Interviewer: What surface does this minibinder cover on its target, an MmcQ-like protein from Flavobacteriales?
The target sequence is MLLKTTKFKTLVSTFGIQYTNFSAVTRDEALSYAAELPQAEVTTPFGPDHLVLKVAGKMFAIIPLDEPEPVGMALKFPPEELDDLRAEYPCLERASHMSPVHWSAVRLDGSAPTRTLTAWIRQSYNLVLAGLPKKIRANYPTL
The starting binder is GVEPFRAELRRARRLRPRTAAKRKLARQLYAIAAGDINYIDALLREAARLAGIDPRLARETERRAESTARNLLVVFSMIRSLAQ

Designer: The binder's second and third helices cover a hydrophobic patch: the target's L31 and A35 on a helix, V42 and L51 on strands, and P48 and L65 in loops. Charged target residues, including R27, D28, E36 and D49, lie around it. All structures and binding outcomes here are computed predictions, not measurements.

Interviewer: What happens with Q28E in the binder's second helix?

Designer: Predicted affinity is about the same. Glutamate still rests against the target's V42 but gives up glutamine's hydrogen bond to the V42 backbone, so that bond seems dispensable. The starting binder remains the best design so far.

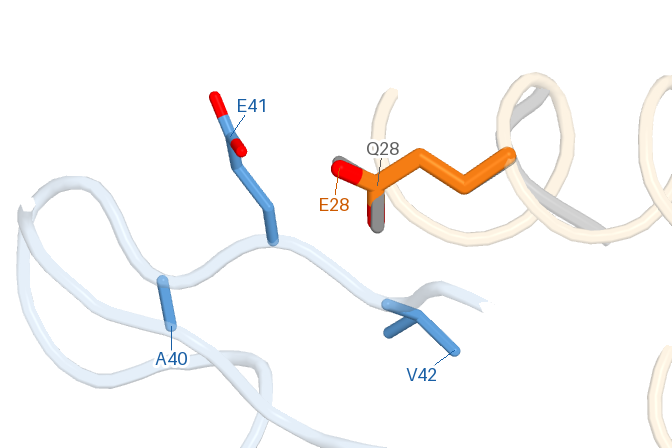
Q28E beside the target's A40, E41 and V42, with the old side chain gray, the new one orange and target residues blue. Only one of the repeated predictions is pictured each time, with dashes for its possible hydrogen bonds; only those that persist from model to model count as bonds in the text.

Interviewer: And L25I together with V75A?

Designer: That mutant takes a large predicted loss. In the second helix, leucine lies against the target's L31, A35 and V42, whereas isoleucine reaches only A35 and E36. In the third, alanine loses valine's faint contact with the target's L65. Poorer hydrophobic coverage may be responsible, but neither replacement is isolated.

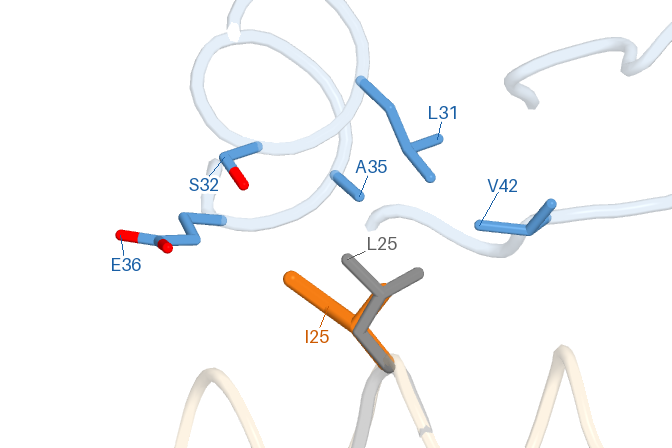
L25I with the target's L31, S32, A35, E36 and V42.

Interviewer: What about V74Y, in the third helix?

Designer: Predicted affinity is far lower. Tyrosine keeps valine's contacts with the target's R27 and L65, reaches its F22 and hydrogen-bonds to its D28. But the binder shifts, pulling L25 and L29 off the target's L31, and Q28 off its V42. The ring seems to fit only at the second helix's expense.

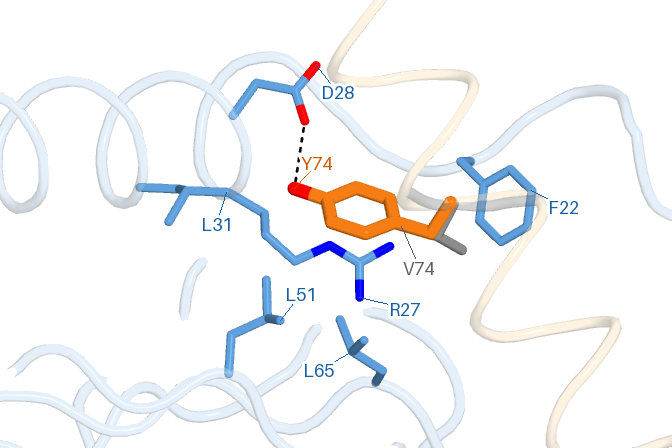
V74Y with the target's F22, R27, D28, L31, L51 and L65, the old binder laid onto the new pose.

Interviewer: How does L44M with S81R fare?

Designer: There is no real predicted change. Binder position 44 stays clear of the target. Near the end of the third helix, serine only grazes the target's D28, while arginine forms a salt bridge with it. Meanwhile the binder's L25 loses the target's V42. Even well-matched charges bring no net benefit here, so neither replacement is kept.

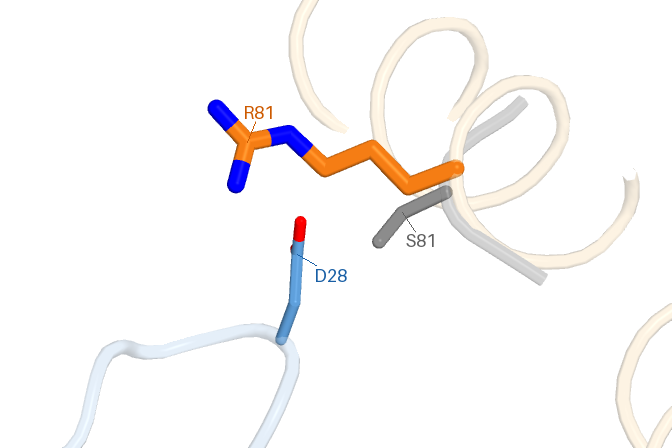
S81R beside the target's D28.

Interviewer: What does Q28K do?

Designer: It lowers predicted affinity. Like glutamate, lysine touches the target's V42 without bonding to its backbone, so that missing bond is unlikely to be the whole cause. Here the binder's K24 also loses its hydrogen bond to the target's A40 backbone, and L25 and I32 leave V42. That loosening may outweigh a new bond from the binder's S81 to the target's D28.

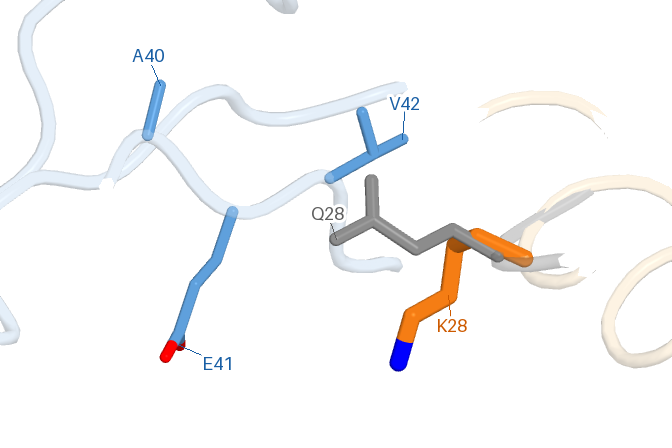
Q28K beside the target's A40, E41 and V42.

Interviewer: Suppose N71F and M78Y go in together?

Designer: The predicted loss is large, and the binder cannot be placed reliably. Both sites are in the third helix. Asparagine hydrogen-bonds to the target's D49 and P48 backbone, which phenylalanine's side chain cannot do. Flexible methionine nestles among the target's R27, D28, L31, L51 and L65, where a rigid ring may fit badly. Either replacement could be responsible.

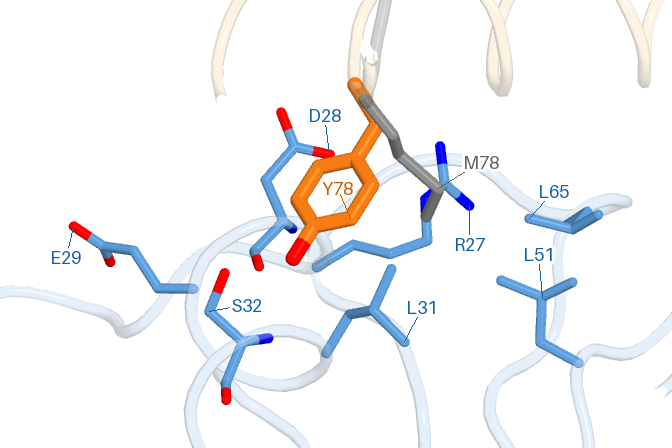
M78Y with the target's R27, D28, E29, L31, S32, L51 and L65, the mutant laid onto the earlier design's pose.

Interviewer: And K22F with I32T, both in the second helix?

Designer: Predicted affinity falls steeply, again with no trustworthy binding position. The original lysine only brushes the target's E36, while isoleucine sits against its V42 and T44. Smaller, more polar threonine might cover that spot poorly, though I cannot separate its effect from phenylalanine's.

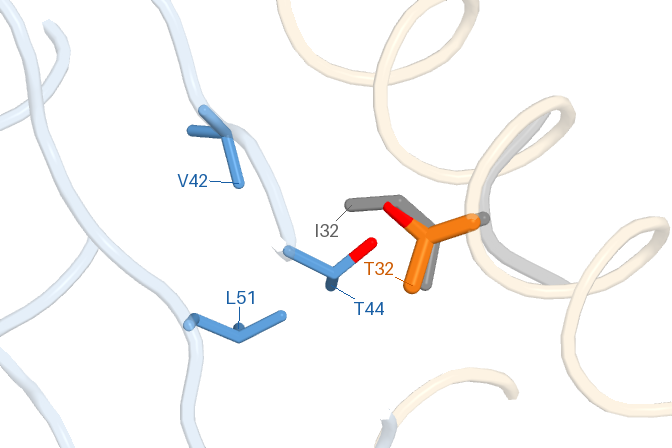
I32T with the target's V42, T44 and L51.

Interviewer: What comes of K24A with V74P?

Designer: A large predicted loss. Alanine gives up lysine's hydrogen bond to the target's A40 backbone. Proline still touches the target's R27 and L65, but it lacks the backbone NH a helix needs and may distort the third helix. The binder's M78 loses the target's L65 and A21 loses E36, although N71 reaches D66. Both replacements are plausible causes.

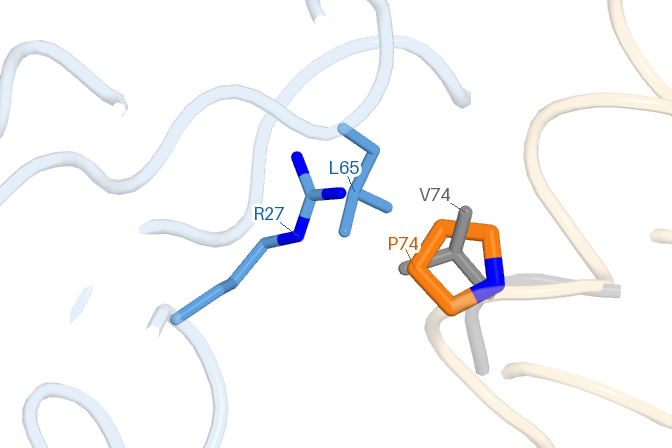
V74P beside the target's R27 and L65.

Interviewer: How about L25E alone?

Designer: Predicted affinity is much lower. Leucine's contacts with the target's L31, A35 and V42 vanish, and the binder adopts a different pose in which glutamate has no lasting partner. Burying a charge against hydrophobic side chains is costly. Taken with the isoleucine mutant, this suggests the site prefers leucine's oily character and perhaps its shape.

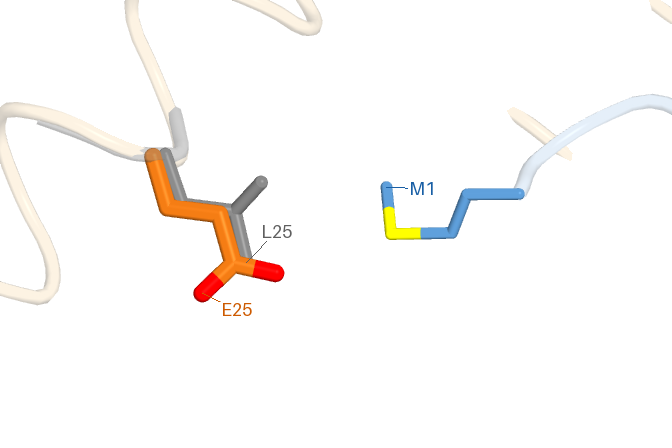
L25E with the target's M1, the old binder laid onto the new pose.

Interviewer: What about T68M, in the third helix?

Designer: It brings a predicted loss. Threonine and methionine both lean on the target's P48, so the longer side chain finds no new partner. The binder's Q28 even gains a hydrogen bond to the target's E41. The contacts don't explain this decline.

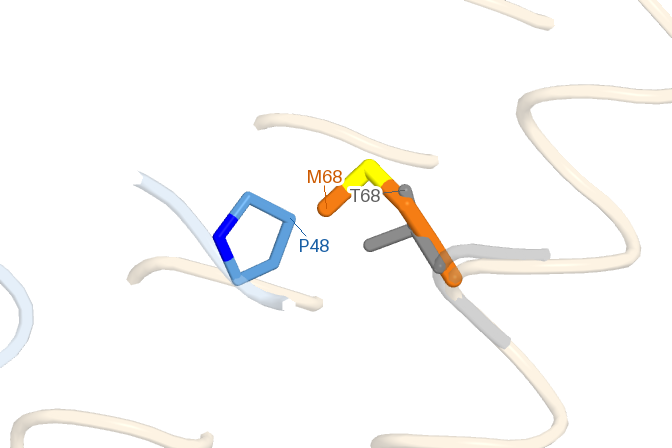
T68M beside the target's P48.

Interviewer: And N71H?

Designer: Predicted affinity drops sharply. Histidine keeps the hydrogen bond to the target's D49 and touches L65 and D66, but loses asparagine's bond to the P48 backbone. The binder's M78 also leaves the target's L65, and A21 leaves E36. Asparagine's compact amide seems to fit this loop in a way rings do not.

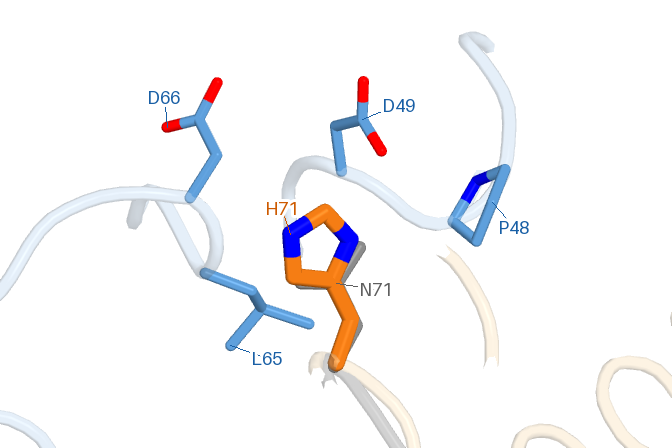
N71H with the target's P48, D49, L65 and D66.

Interviewer: Where does V74M land?

Designer: Its predicted affinity is lower. Methionine meets the target's R27 and L65 just as valine does, while the binder's A21 loses the target's E36. That explains little, but alongside the tyrosine and proline mutants it suggests a preference for a compact residue that leaves the helix intact. The starting binder is still the best design so far.

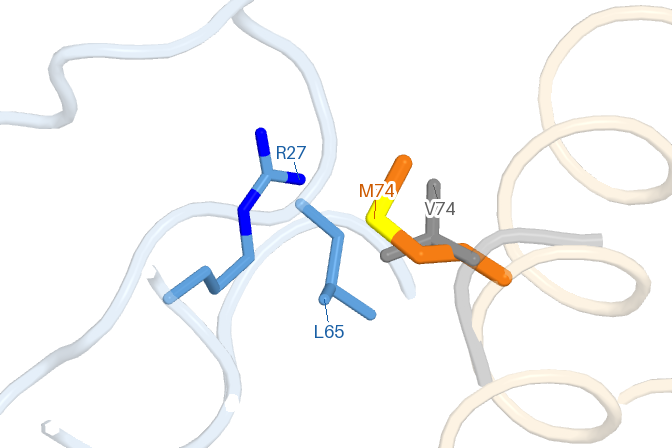
V74M beside the target's R27 and L65.

Interviewer: What happens with F5L and A34Q?

Designer: They give a predicted gain, and this mutant becomes the best design so far. Position 5, in the first helix, and position 34, in the second, make no consistent contact with the target before or after. Elsewhere, the binder's N71 reaches the target's D66, and S81 hydrogen-bonds to its D28. The helices may settle differently, but the effect appears indirect and cannot be assigned to either replacement. Both carry forward.

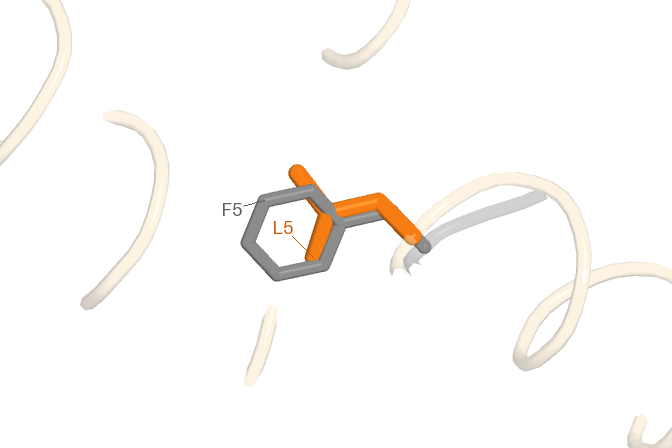
F5L, with no target residue close enough to be drawn.

Interviewer: On that background, what do L29F and I32L do?

Designer: Predicted affinity is far lower. Binder position 29 trades the target's L31 for V42. At position 32, isoleucine now reaches the target's V42, T44 and L51, but leucine misses L51. The binder shifts, separating A21 from the target's E36, K24 from A40 and L25 from L31. A salt bridge from the binder's R64 to the target's D49 and a contact from M78 to S32 don't compensate. Hydrophobic shape seems to matter, whichever replacement is responsible.

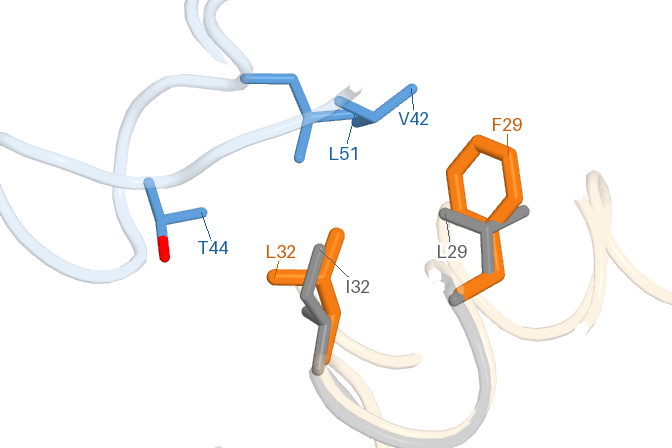
I32L and L29F with the target's V42, T44 and L51, the old binder laid onto the new pose.

Interviewer: And L57R, in the third helix?

Designer: Predicted affinity holds about level. Neither leucine nor arginine engages the target there. The binder's R64 gains a salt bridge to the target's D49, while A21 loses E36. The position seems tolerant, but the replacement is not kept.

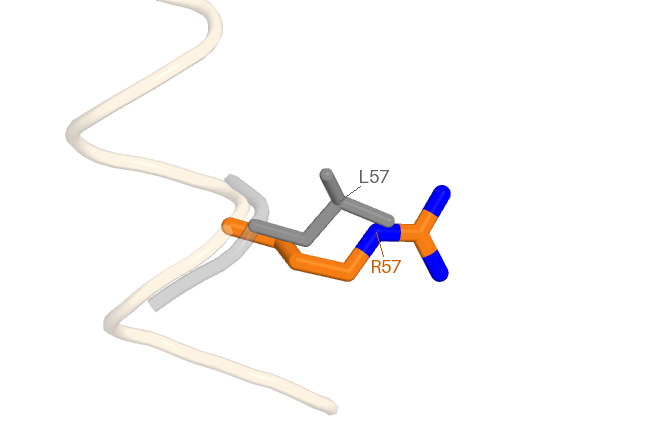
L57R, with no target residue close enough to be drawn.

Interviewer: What about I32W with D36E?

Designer: That pair produces a large predicted loss and no dependable model of the complex. Tryptophan may be too bulky for isoleucine's place against the target's V42, T44 and L51. Further along the second helix, aspartate only skims the target's P48, and glutamate retains its charge. Tryptophan is the likelier cause on chemical grounds, but it isn't isolated.

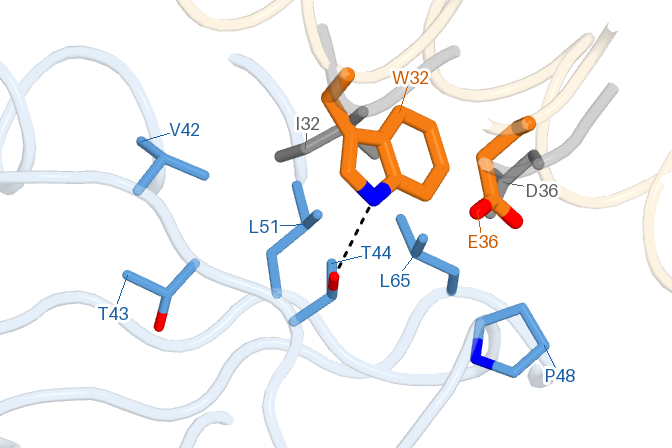
I32W and D36E with the target's V42, T43, T44, P48, L51 and L65.

Interviewer: How does N71H do when paired with S81H?

Designer: Predicted affinity is much lower than for the best design so far. Histidine 71 again misses the target's P48 backbone, and the binder's M78 and A21 lose L65 and E36, respectively. Histidine 81 touches the target's D28 without serine's hydrogen bond. The salt bridge from the binder's R64 to D49 appears but is no rescue. Given its earlier result, N71H could account for the decline alone.

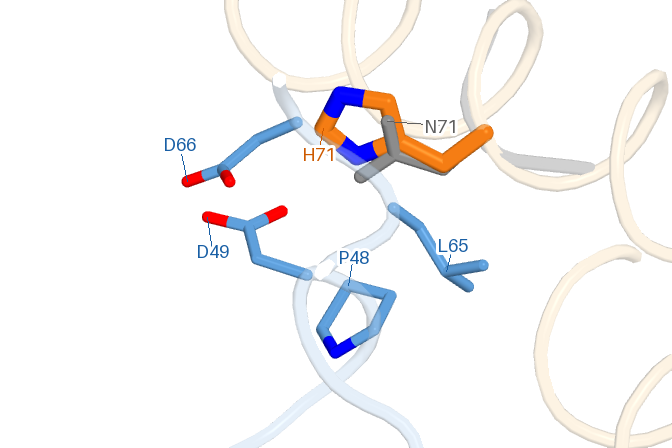
N71H with the target's P48, D49, L65 and D66.

Interviewer: And D36F?

Designer: Predicted affinity is higher, making this the best design so far. Where aspartate hardly reaches the target's P48, phenylalanine lies against T44, P48 and L65. The binder's V75 also settles against the target's L65, though L25 loses V42. The ring probably fills a hydrophobic space between the loops that a short, charged side chain leaves uncovered. It carries forward.

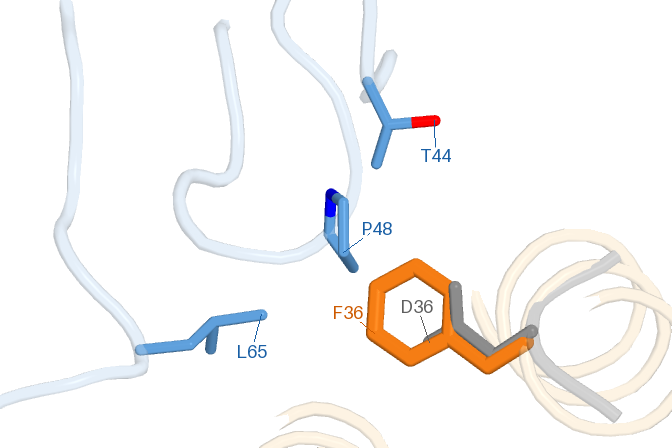
D36F with the target's T44, P48 and L65.

Interviewer: What does A21R do, in the second helix?

Designer: It leaves predicted affinity essentially unchanged. Alanine and arginine both touch the target's E36, and despite the opposite charges, no salt bridge appears. The replacement is not kept.

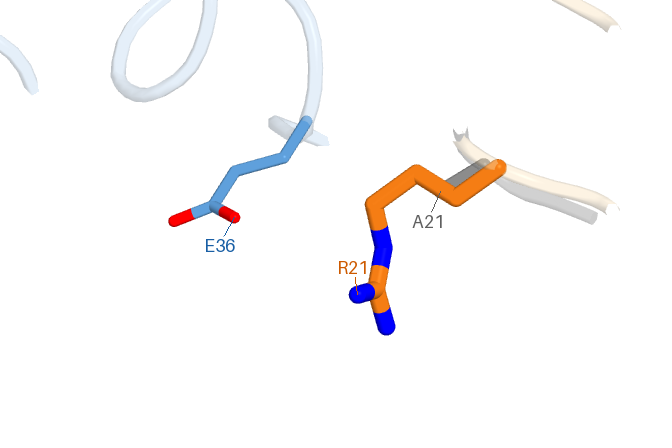
A21R beside the target's E36.

Interviewer: Which design is best overall?

Designer: The one carrying F5L, A34Q and D36F. Its predicted affinity is far higher than the starting binder's, and its interface is modelled with confidence.
Its sequence is GVEPLRAELRRARRLRPRTAAKRKLARQLYAIAQGFINYIDALLREAARLAGIDPRLARETERRAESTARNLLVVFSMIRSLAQ

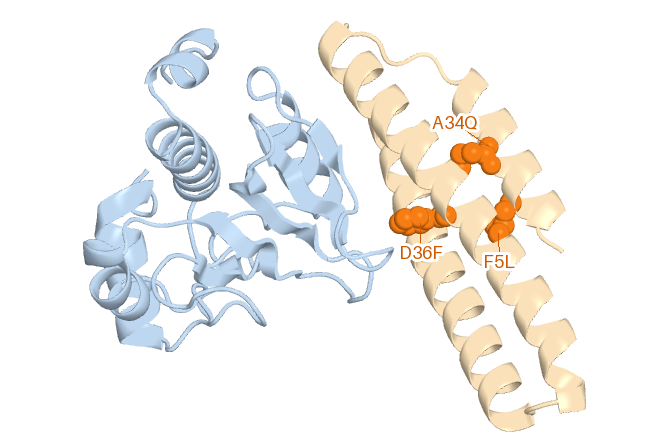
The final complex, with the target pale blue, the binder pale orange and the side chains that differ from the start as orange spheres.

Interviewer: So what does this target want from a binder?

Designer: The predictions favor closely fitted hydrophobic side chains. On the binder's second helix, that means L25 and L29 against the target's L31, I32 against V42, T44 and L51, and F36 against T44, P48 and L65. On the third, it means compact V74 and flexible M78 against the target's R27 and L65. The evidence for positions 29, 32 and 78 comes only from paired replacements.

Among polar residues, they favor the binder's N71, bonded to the target's D49 and P48 backbone, and T68 beside P48. Binder position 28 accepts glutamine or glutamate, and K24 anchors to the target's A40 backbone, though its contribution isn't isolated. Away from the interface, L5 and Q34 are favored as a pair.

They argue against glutamate at binder position 25, lysine at 28, methionine at 68, rings at 71, and larger side chains or, probably, proline at 74. Extra salt bridges around the edge come with no predicted gain, whereas covering the hydrophobic patch more fully without displacing either helix does.